# Nanobody variants against a NUDIX domain-containing protein

A lone tryptophan, carried on a helix, stands out in the site this nanobody occupies on a NUDIX domain-containing protein. The site also includes a partly hydrophobic loop and several lysines and arginines. All structures here are computed, and each outcome reflects a prediction about the interface, not a measured affinity.

Target sequence: MTDDDQDRDPALQFAALCHRRGRKGREVLLVTSSRGRWILPKGWPIDGQHPRQTALQEAWEEAGVKRGKPSKSALGSFESIKRFDDGEEIPCEIKVFEIKVQSMSKVFPEVKKRKRAWVSPKKAAKMIGDPALRDVFSML

Starting nanobody: QLQLVESGGGLVQAGGSLRLSCTASGSIEEMGWFRQGPGKEREFVAVIDWEDGETYYVDSVKGRFTISRDNAKNTLYLQMNSLKSEDTAVYYCAAVGVHEGQEVYWGKGTRVTVSS

Modelled complex:
């Protein structure tokens, strides 16, 4: 089973814009995708779960955010393209929730699968693999 | 370099209990348990911060499993109660050392089999 088996309908994902104060100012958290691109932690909707809680859960599973305060509503919604492993592409809406990170863990569910990096918002905009999300980092 | 040695695995009937141990050979920042069931990928079970004792569990084990530590013996425990057949797996100890950056060290695993 691929990590995305939806058909031609528009896809929806919830992403986590995790941030903290570092020594040189605000930092944001990026992780690598299965194909090695820098992305925000994100995942599919979960029935019965508020989108902000899904974003927080993905931040834990993919990036080791142990505690964080998610925003009540999405910071923004971004129209992107979801590319499947077989090369098929469909429209994808990504709703981004801000998460103020309170603590991190180094041992977390996807630690063997993912690299993570804390970077400035300016650097994150240059690193992000999805151009649809480039402007999200200026919204902080 | 951390070395991790697990023990305490075995065969147990559904509903039973087991206690796993993992002894580490160095200074610990965090330790946790993962498991790998037949035909499955290794999955997270629980983690404990060595300094403050803060814990986190995967939902499927909450209320049944308890992670704990003994700082003096440099040993991690997993108390597993109300065991189910889906808990059958090789259980792996994982740790990050104080001086090792982000490198995660793994034990060789201890097998837990839950019979119905």

Numbering is sequential along each chain and follows no antibody scheme. At the start, binder E29, E30, F34, V47, V96 and G101 meet the target loop running from S105 to P109. Binder F44 and Y56 rest against target W60, while binder D49 and E54 face the strand bearing target K66 and R67. Every change is made in the binder, and each mutant is built from and compared with the best design so far, the incumbent.

## The face opposite target W60

The first mutant combines E29R, E54M and Y56N. E29 forms a salt bridge with target K106, E54 pairs with target K66 and R67, and Y56 lies against target W60. Computed binding is about the same, so the starting design stays. R29 has no steady partner and M54 keeps only packing, while N56 still reaches W60. A new salt bridge from binder D52 to target K66 may offset some of the lost charge pairs.

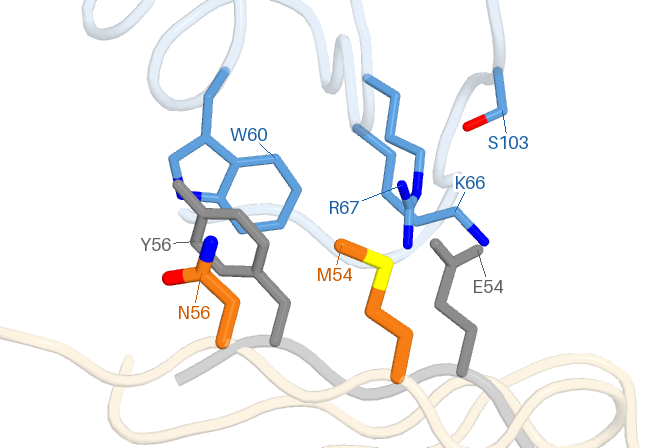
E54M and Y56N near target W60, K66 and R67, with old side chains in gray, new ones in orange and target residues in blue. Only one of the repeated predictions is pictured each time, with dashes for its possible hydrogen bonds; the description keeps to bonds found in a majority of the models.

The next mutant carries E54K, Y56I and A94W, replacing the same acid and tyrosine along with an alanine that grazes target V107. The predicted loss is large. No reliable pose emerges, but a lysine facing two basic residues could be repelled, and tryptophan may not fit at position 94.

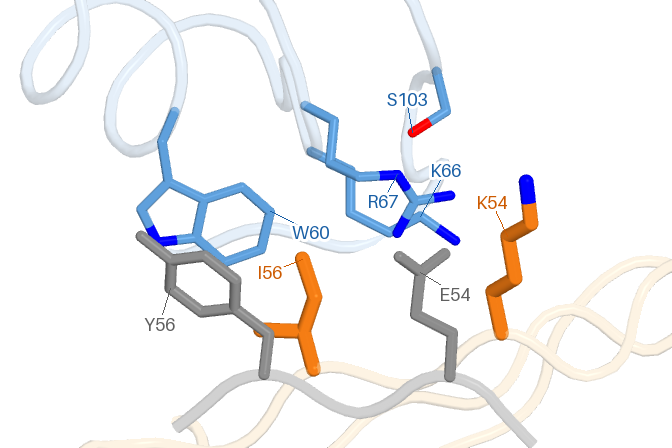
E54K and Y56I beside target W60, K66 and R67.

Y56P and V96R replace the ring on target W60 and a valine resting on target K106. This mutant is predicted to bind far worse and cannot be placed with confidence. Proline may distort the binder's backbone, and arginine would bring positive charge toward K106; either could be responsible.

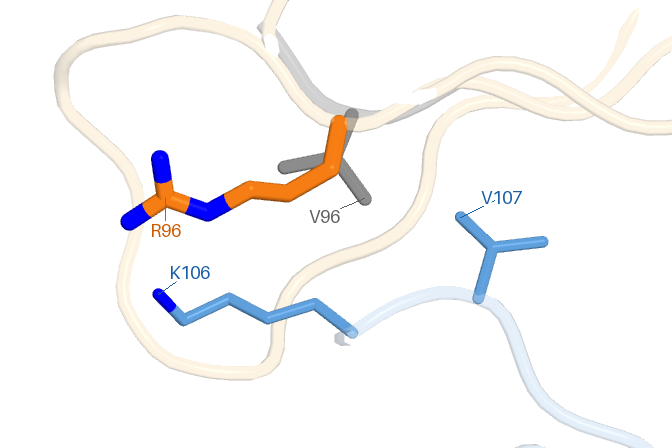
V96R beside target K106 and V107.

Y56R alone exchanges the tyrosine on target W60 for a long, flexible side chain. Computed binding goes up, and the mutant becomes the incumbent. R56 still lies against W60 and adds a hydrogen bond to the backbone of target K66, while binder D52 gains a salt bridge with that lysine. Arginine's reach probably lets it cover the indole ring and find a polar partner at once.

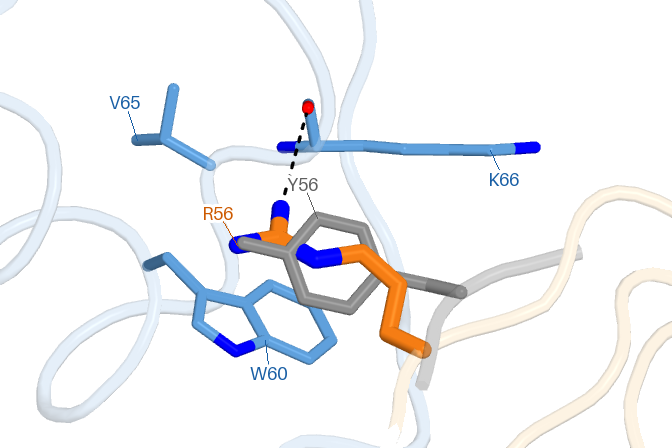
Y56R among target W60, V65 and K66.

R56K and V96A follow, altering that arginine and the valine, which now touches target K106 and V107. The pair is computed to be favorable, and both changes are carried forward. K56 lies along target W60 and K66 without the backbone hydrogen bond, and A96 still meets K106. Binder E30 takes over from D52 in pairing with K66, and binder V104 reaches V107. The smaller alanine may let the target loop settle closer, although the two changes cannot be separated here.

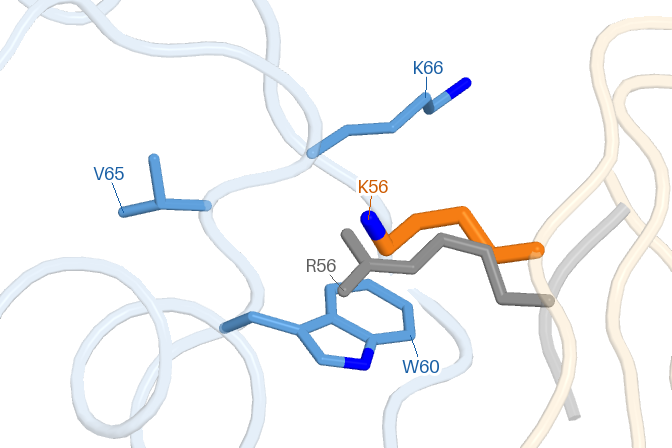
R56K among target W60, V65 and K66.

K56Y puts tyrosine back in place of the lysine spanning target W60 and K66. The change is predicted to be harmful, so lysine stays. Tyrosine touches the same two residues, but binder E30 loses its salt bridge to K66 and binder V104 leaves target V107. Lysine's advantage may therefore be indirect, with a flexible chain accommodating contacts elsewhere better than a rigid ring.

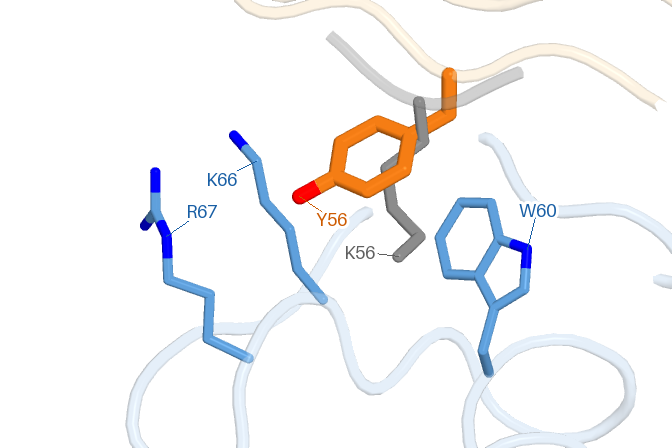
K56Y next to target W60, K66 and R67.

## The strand at target K66 and R67

G32S, E54D and A95L come together. G32 has no steady target contact, E54 lies against target K66 and R67 and pairs with the latter, and A95 brushes target V107. Computed binding goes down, and the incumbent is kept. D54 forms salt bridges with both basic residues and a backbone hydrogen bond with K66. S32 meets V107 and L95 makes no lasting contact, while binder V47 loses target W60 and V107 and binder D49 loses K66. Disturbed packing near V107 may outweigh the aspartate's new bonds.

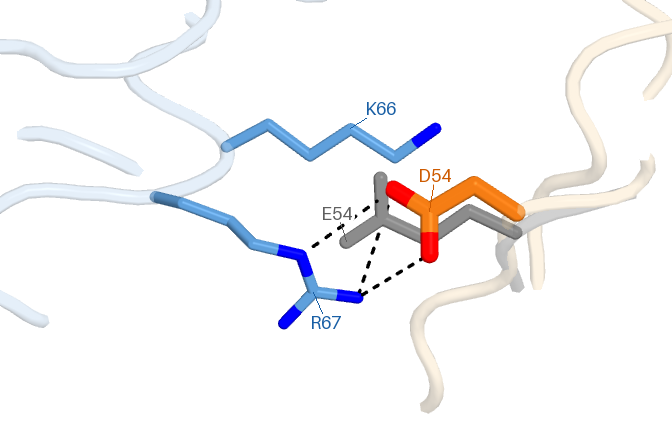
E54D facing target K66 and R67.

Another mutant joins E54D to K56Y, shortening the acid paired with target R67 and replacing the lysine on target W60 and K66. The result is a predicted loss. D54 keeps the R67 salt bridge and Y56 bonds to the K66 backbone, but binder E30 again loses its pairing with K66. Since K56Y is computed to be unfavorable alone, the tyrosine could account for this result.

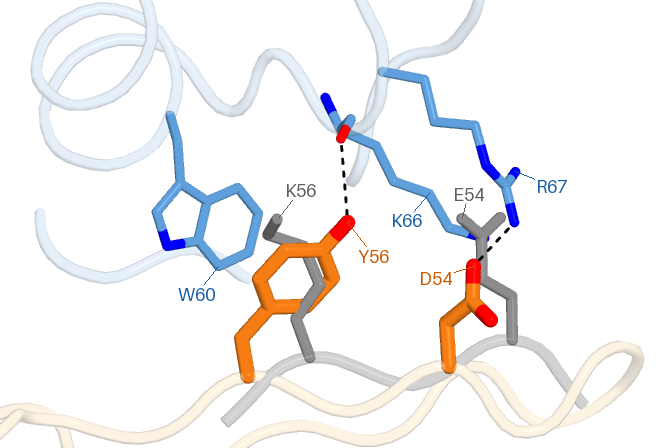
E54D and K56Y with target W60, K66 and R67.

## The loop at target K106 and V107

G32L, A96V and G101R enlarge three small residues. G32 has no steady partner, A96 rests on target K106, and G101 makes a backbone hydrogen bond with that lysine. Computed binding falls sharply, leaving no dependable pose. Crowding against the loop and repulsion between the new arginine and K106 are both plausible.

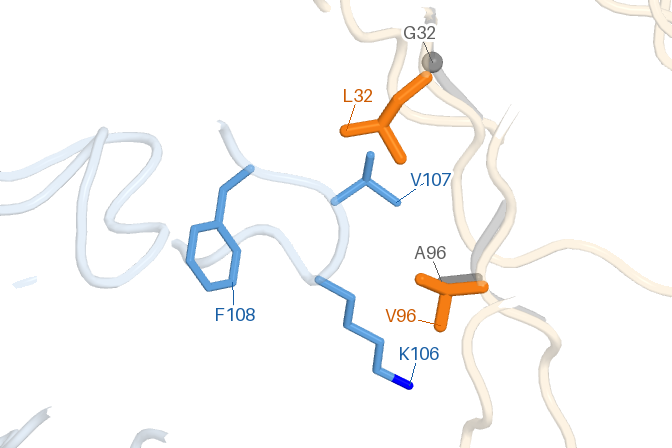
A96V and G32L near target K106, V107 and F108, with the mutant laid onto the earlier design's pose.

G32N, V47W and G101I alter the same two glycines and a valine that touches target W60 and V107. This combination is predicted to bind far worse. N32 meets V107, and W47 reaches target W60, K66 and S105, but I101 loses the hydrogen bond to target K106. Binder E29 also stops packing against K106, and binder E30 gives up its K66 salt bridge. The added bulk seems to make contacts at the expense of existing ones.

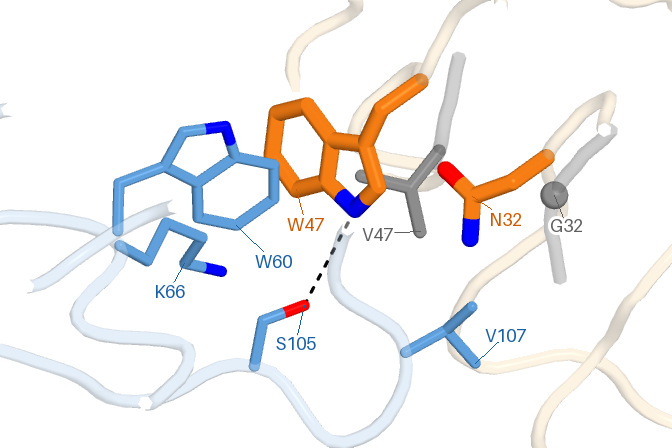
V47W and G32N amid target W60, K66, S105 and V107.

G101S alone adds a small side chain to the glycine bonded to target K106. It is predicted to be harmless but no better, and glycine stays. The backbone hydrogen bond survives, and binder G97 adds another to K106. A contact made through the backbone can evidently tolerate serine.

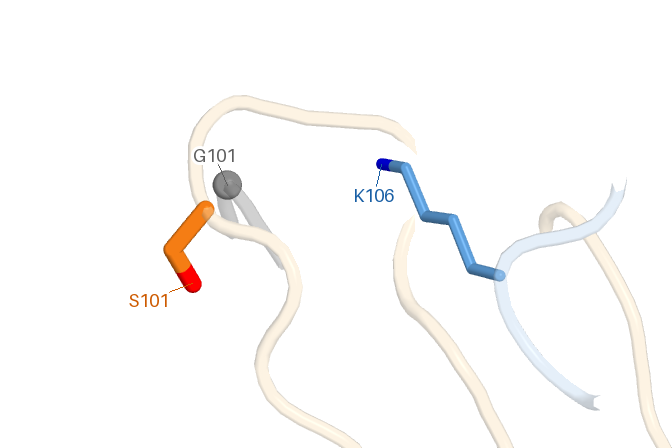
G101S beside target K106.

## The basic residues K66, R67 and R116 of the target

D49S, E54D and Q102E redistribute the binder's negative charge. D49 pairs with target K66, E54 pairs with target R67, and Q102 only skims target K106 and R116. The mutant is predicted to bind better and becomes the incumbent with all three changes.

S49 scarcely reaches K66, but D54 forms salt bridges with K66 and R67 and a backbone hydrogen bond with K66. Binder T55 adds a backbone hydrogen bond to R67, and E102 pairs with R116. The shorter acid may draw the chains together, even though binder K56 now sits near the like charge of R67. E54D also appears in two mutants with predicted losses, so the credit belongs to the combination.

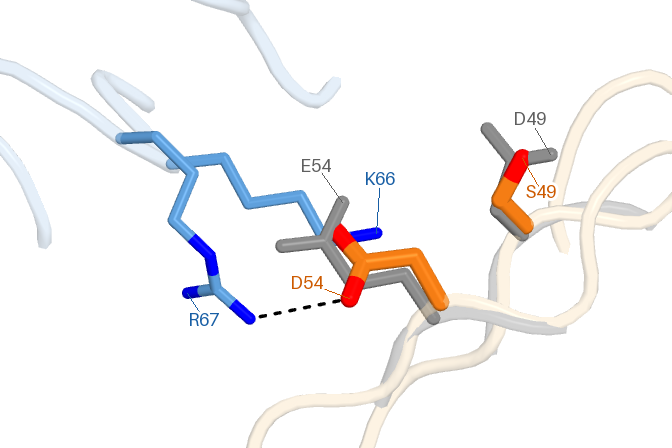
E54D and D49S facing target K66 and R67.

## The hydrophobic contacts at target W60 and V107

K56W, A94F and A95L replace the lysine on target W60 and K66 and two alanines that lightly touch target V107. The set is computed to be strongly unfavorable. W56 keeps the lysine's packing partners and F94 presses on V107, while L95 has no stable contact. However, binder E30 loses its packing and hydrogen bond with V107, and binder E29 its packing with target K106. The larger side chains probably shift the binder's hold on the loop.

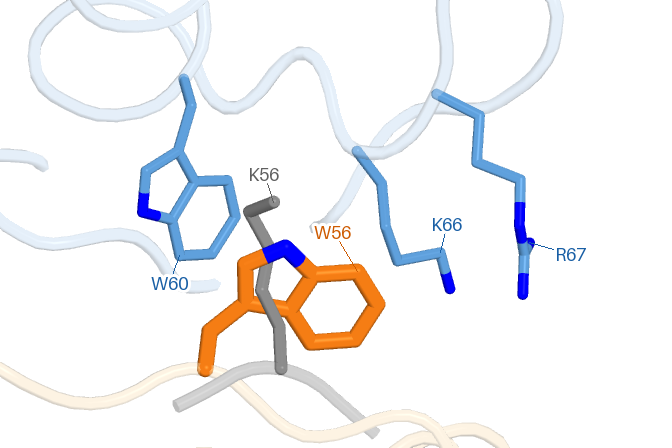
K56W next to target W60, K66 and R67.

G32F and D54W put aromatic rings in place of a glycine grazing target V107 and the aspartate paired with target K66 and R67. A large predicted loss follows. F32 meets V107 and W54 spreads over target W60, K66 and R67, but the salt bridges from position 54 vanish. Binder E29 and E30 lose the same loop contacts as in the previous mutant, again suggesting that bulk displaces them.

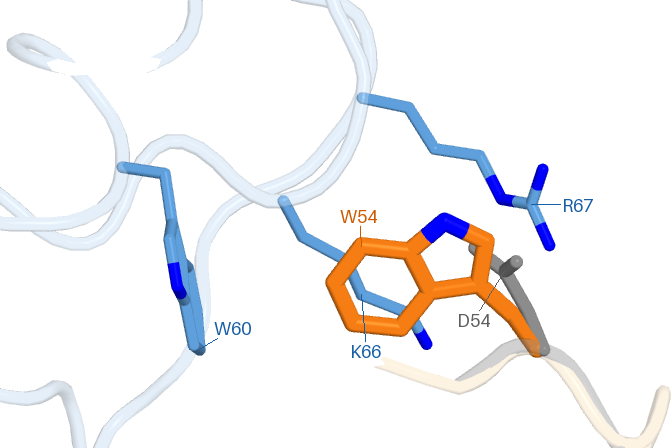
D54W near target W60, K66 and R67, with the old binder laid onto the new pose.

A95G removes a methyl group from a residue at the edge of target V107. Computed binding is essentially unchanged, and alanine is retained. Glycine makes the same marginal contact, so the methyl probably contributes little to the interface.

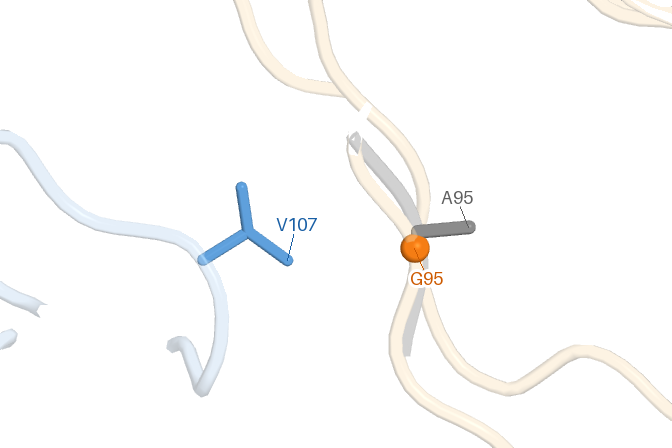
A95G beside target V107.

## The whole interface

The best design overall is the D49S, E54D and Q102E mutant, which also carries Y56K and V96A relative to the start. It is predicted to bind far better than the starting nanobody, and its interface is modelled with confidence.

Final nanobody: QLQLVESGGGLVQAGGSLRLSCTASGSIEEMGWFRQGPGKEREFVAVISWEDGDTKYVDSVKGRFTISRDNAKNTLYLQMNSLKSEDTAVYYCAAAGVHEGEEVYWGKGTRVTVSS

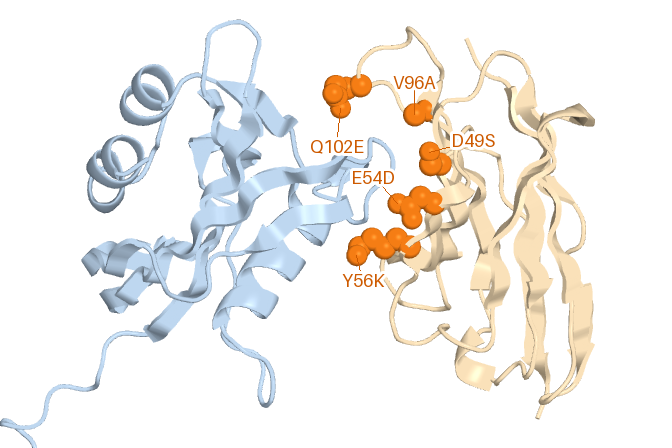
The final complex, with the target in pale blue, the binder in pale orange and side chains that differ from the start as orange spheres.

The predictions favor acids placed to meet this target's basic residues: binder E29 at target K106, E30 at K66, E41 at K113, D54 at K66 and R67, and E102 at R116. Binder E30 also hydrogen-bonds to target S105 and the backbone of K106 and V107. Hydrophobic binder residues F34, F44 and V47 together cover target W60, V107 and P109. At binder position 56, a long, flexible lysine or arginine against W60 is preferred to tyrosine, the preference best supported by single changes.

Near the target loop, the predictions favor small residues at binder positions 32, 94, 95, 96 and 101, with glycine tolerated at 95 and serine at 101. They argue against bulk at these positions or at 47, and against lysine or tryptophan at 54, although these warnings all come from combined changes. Extra packing is best avoided where it costs the binder its modelled hold on target K106 and V107.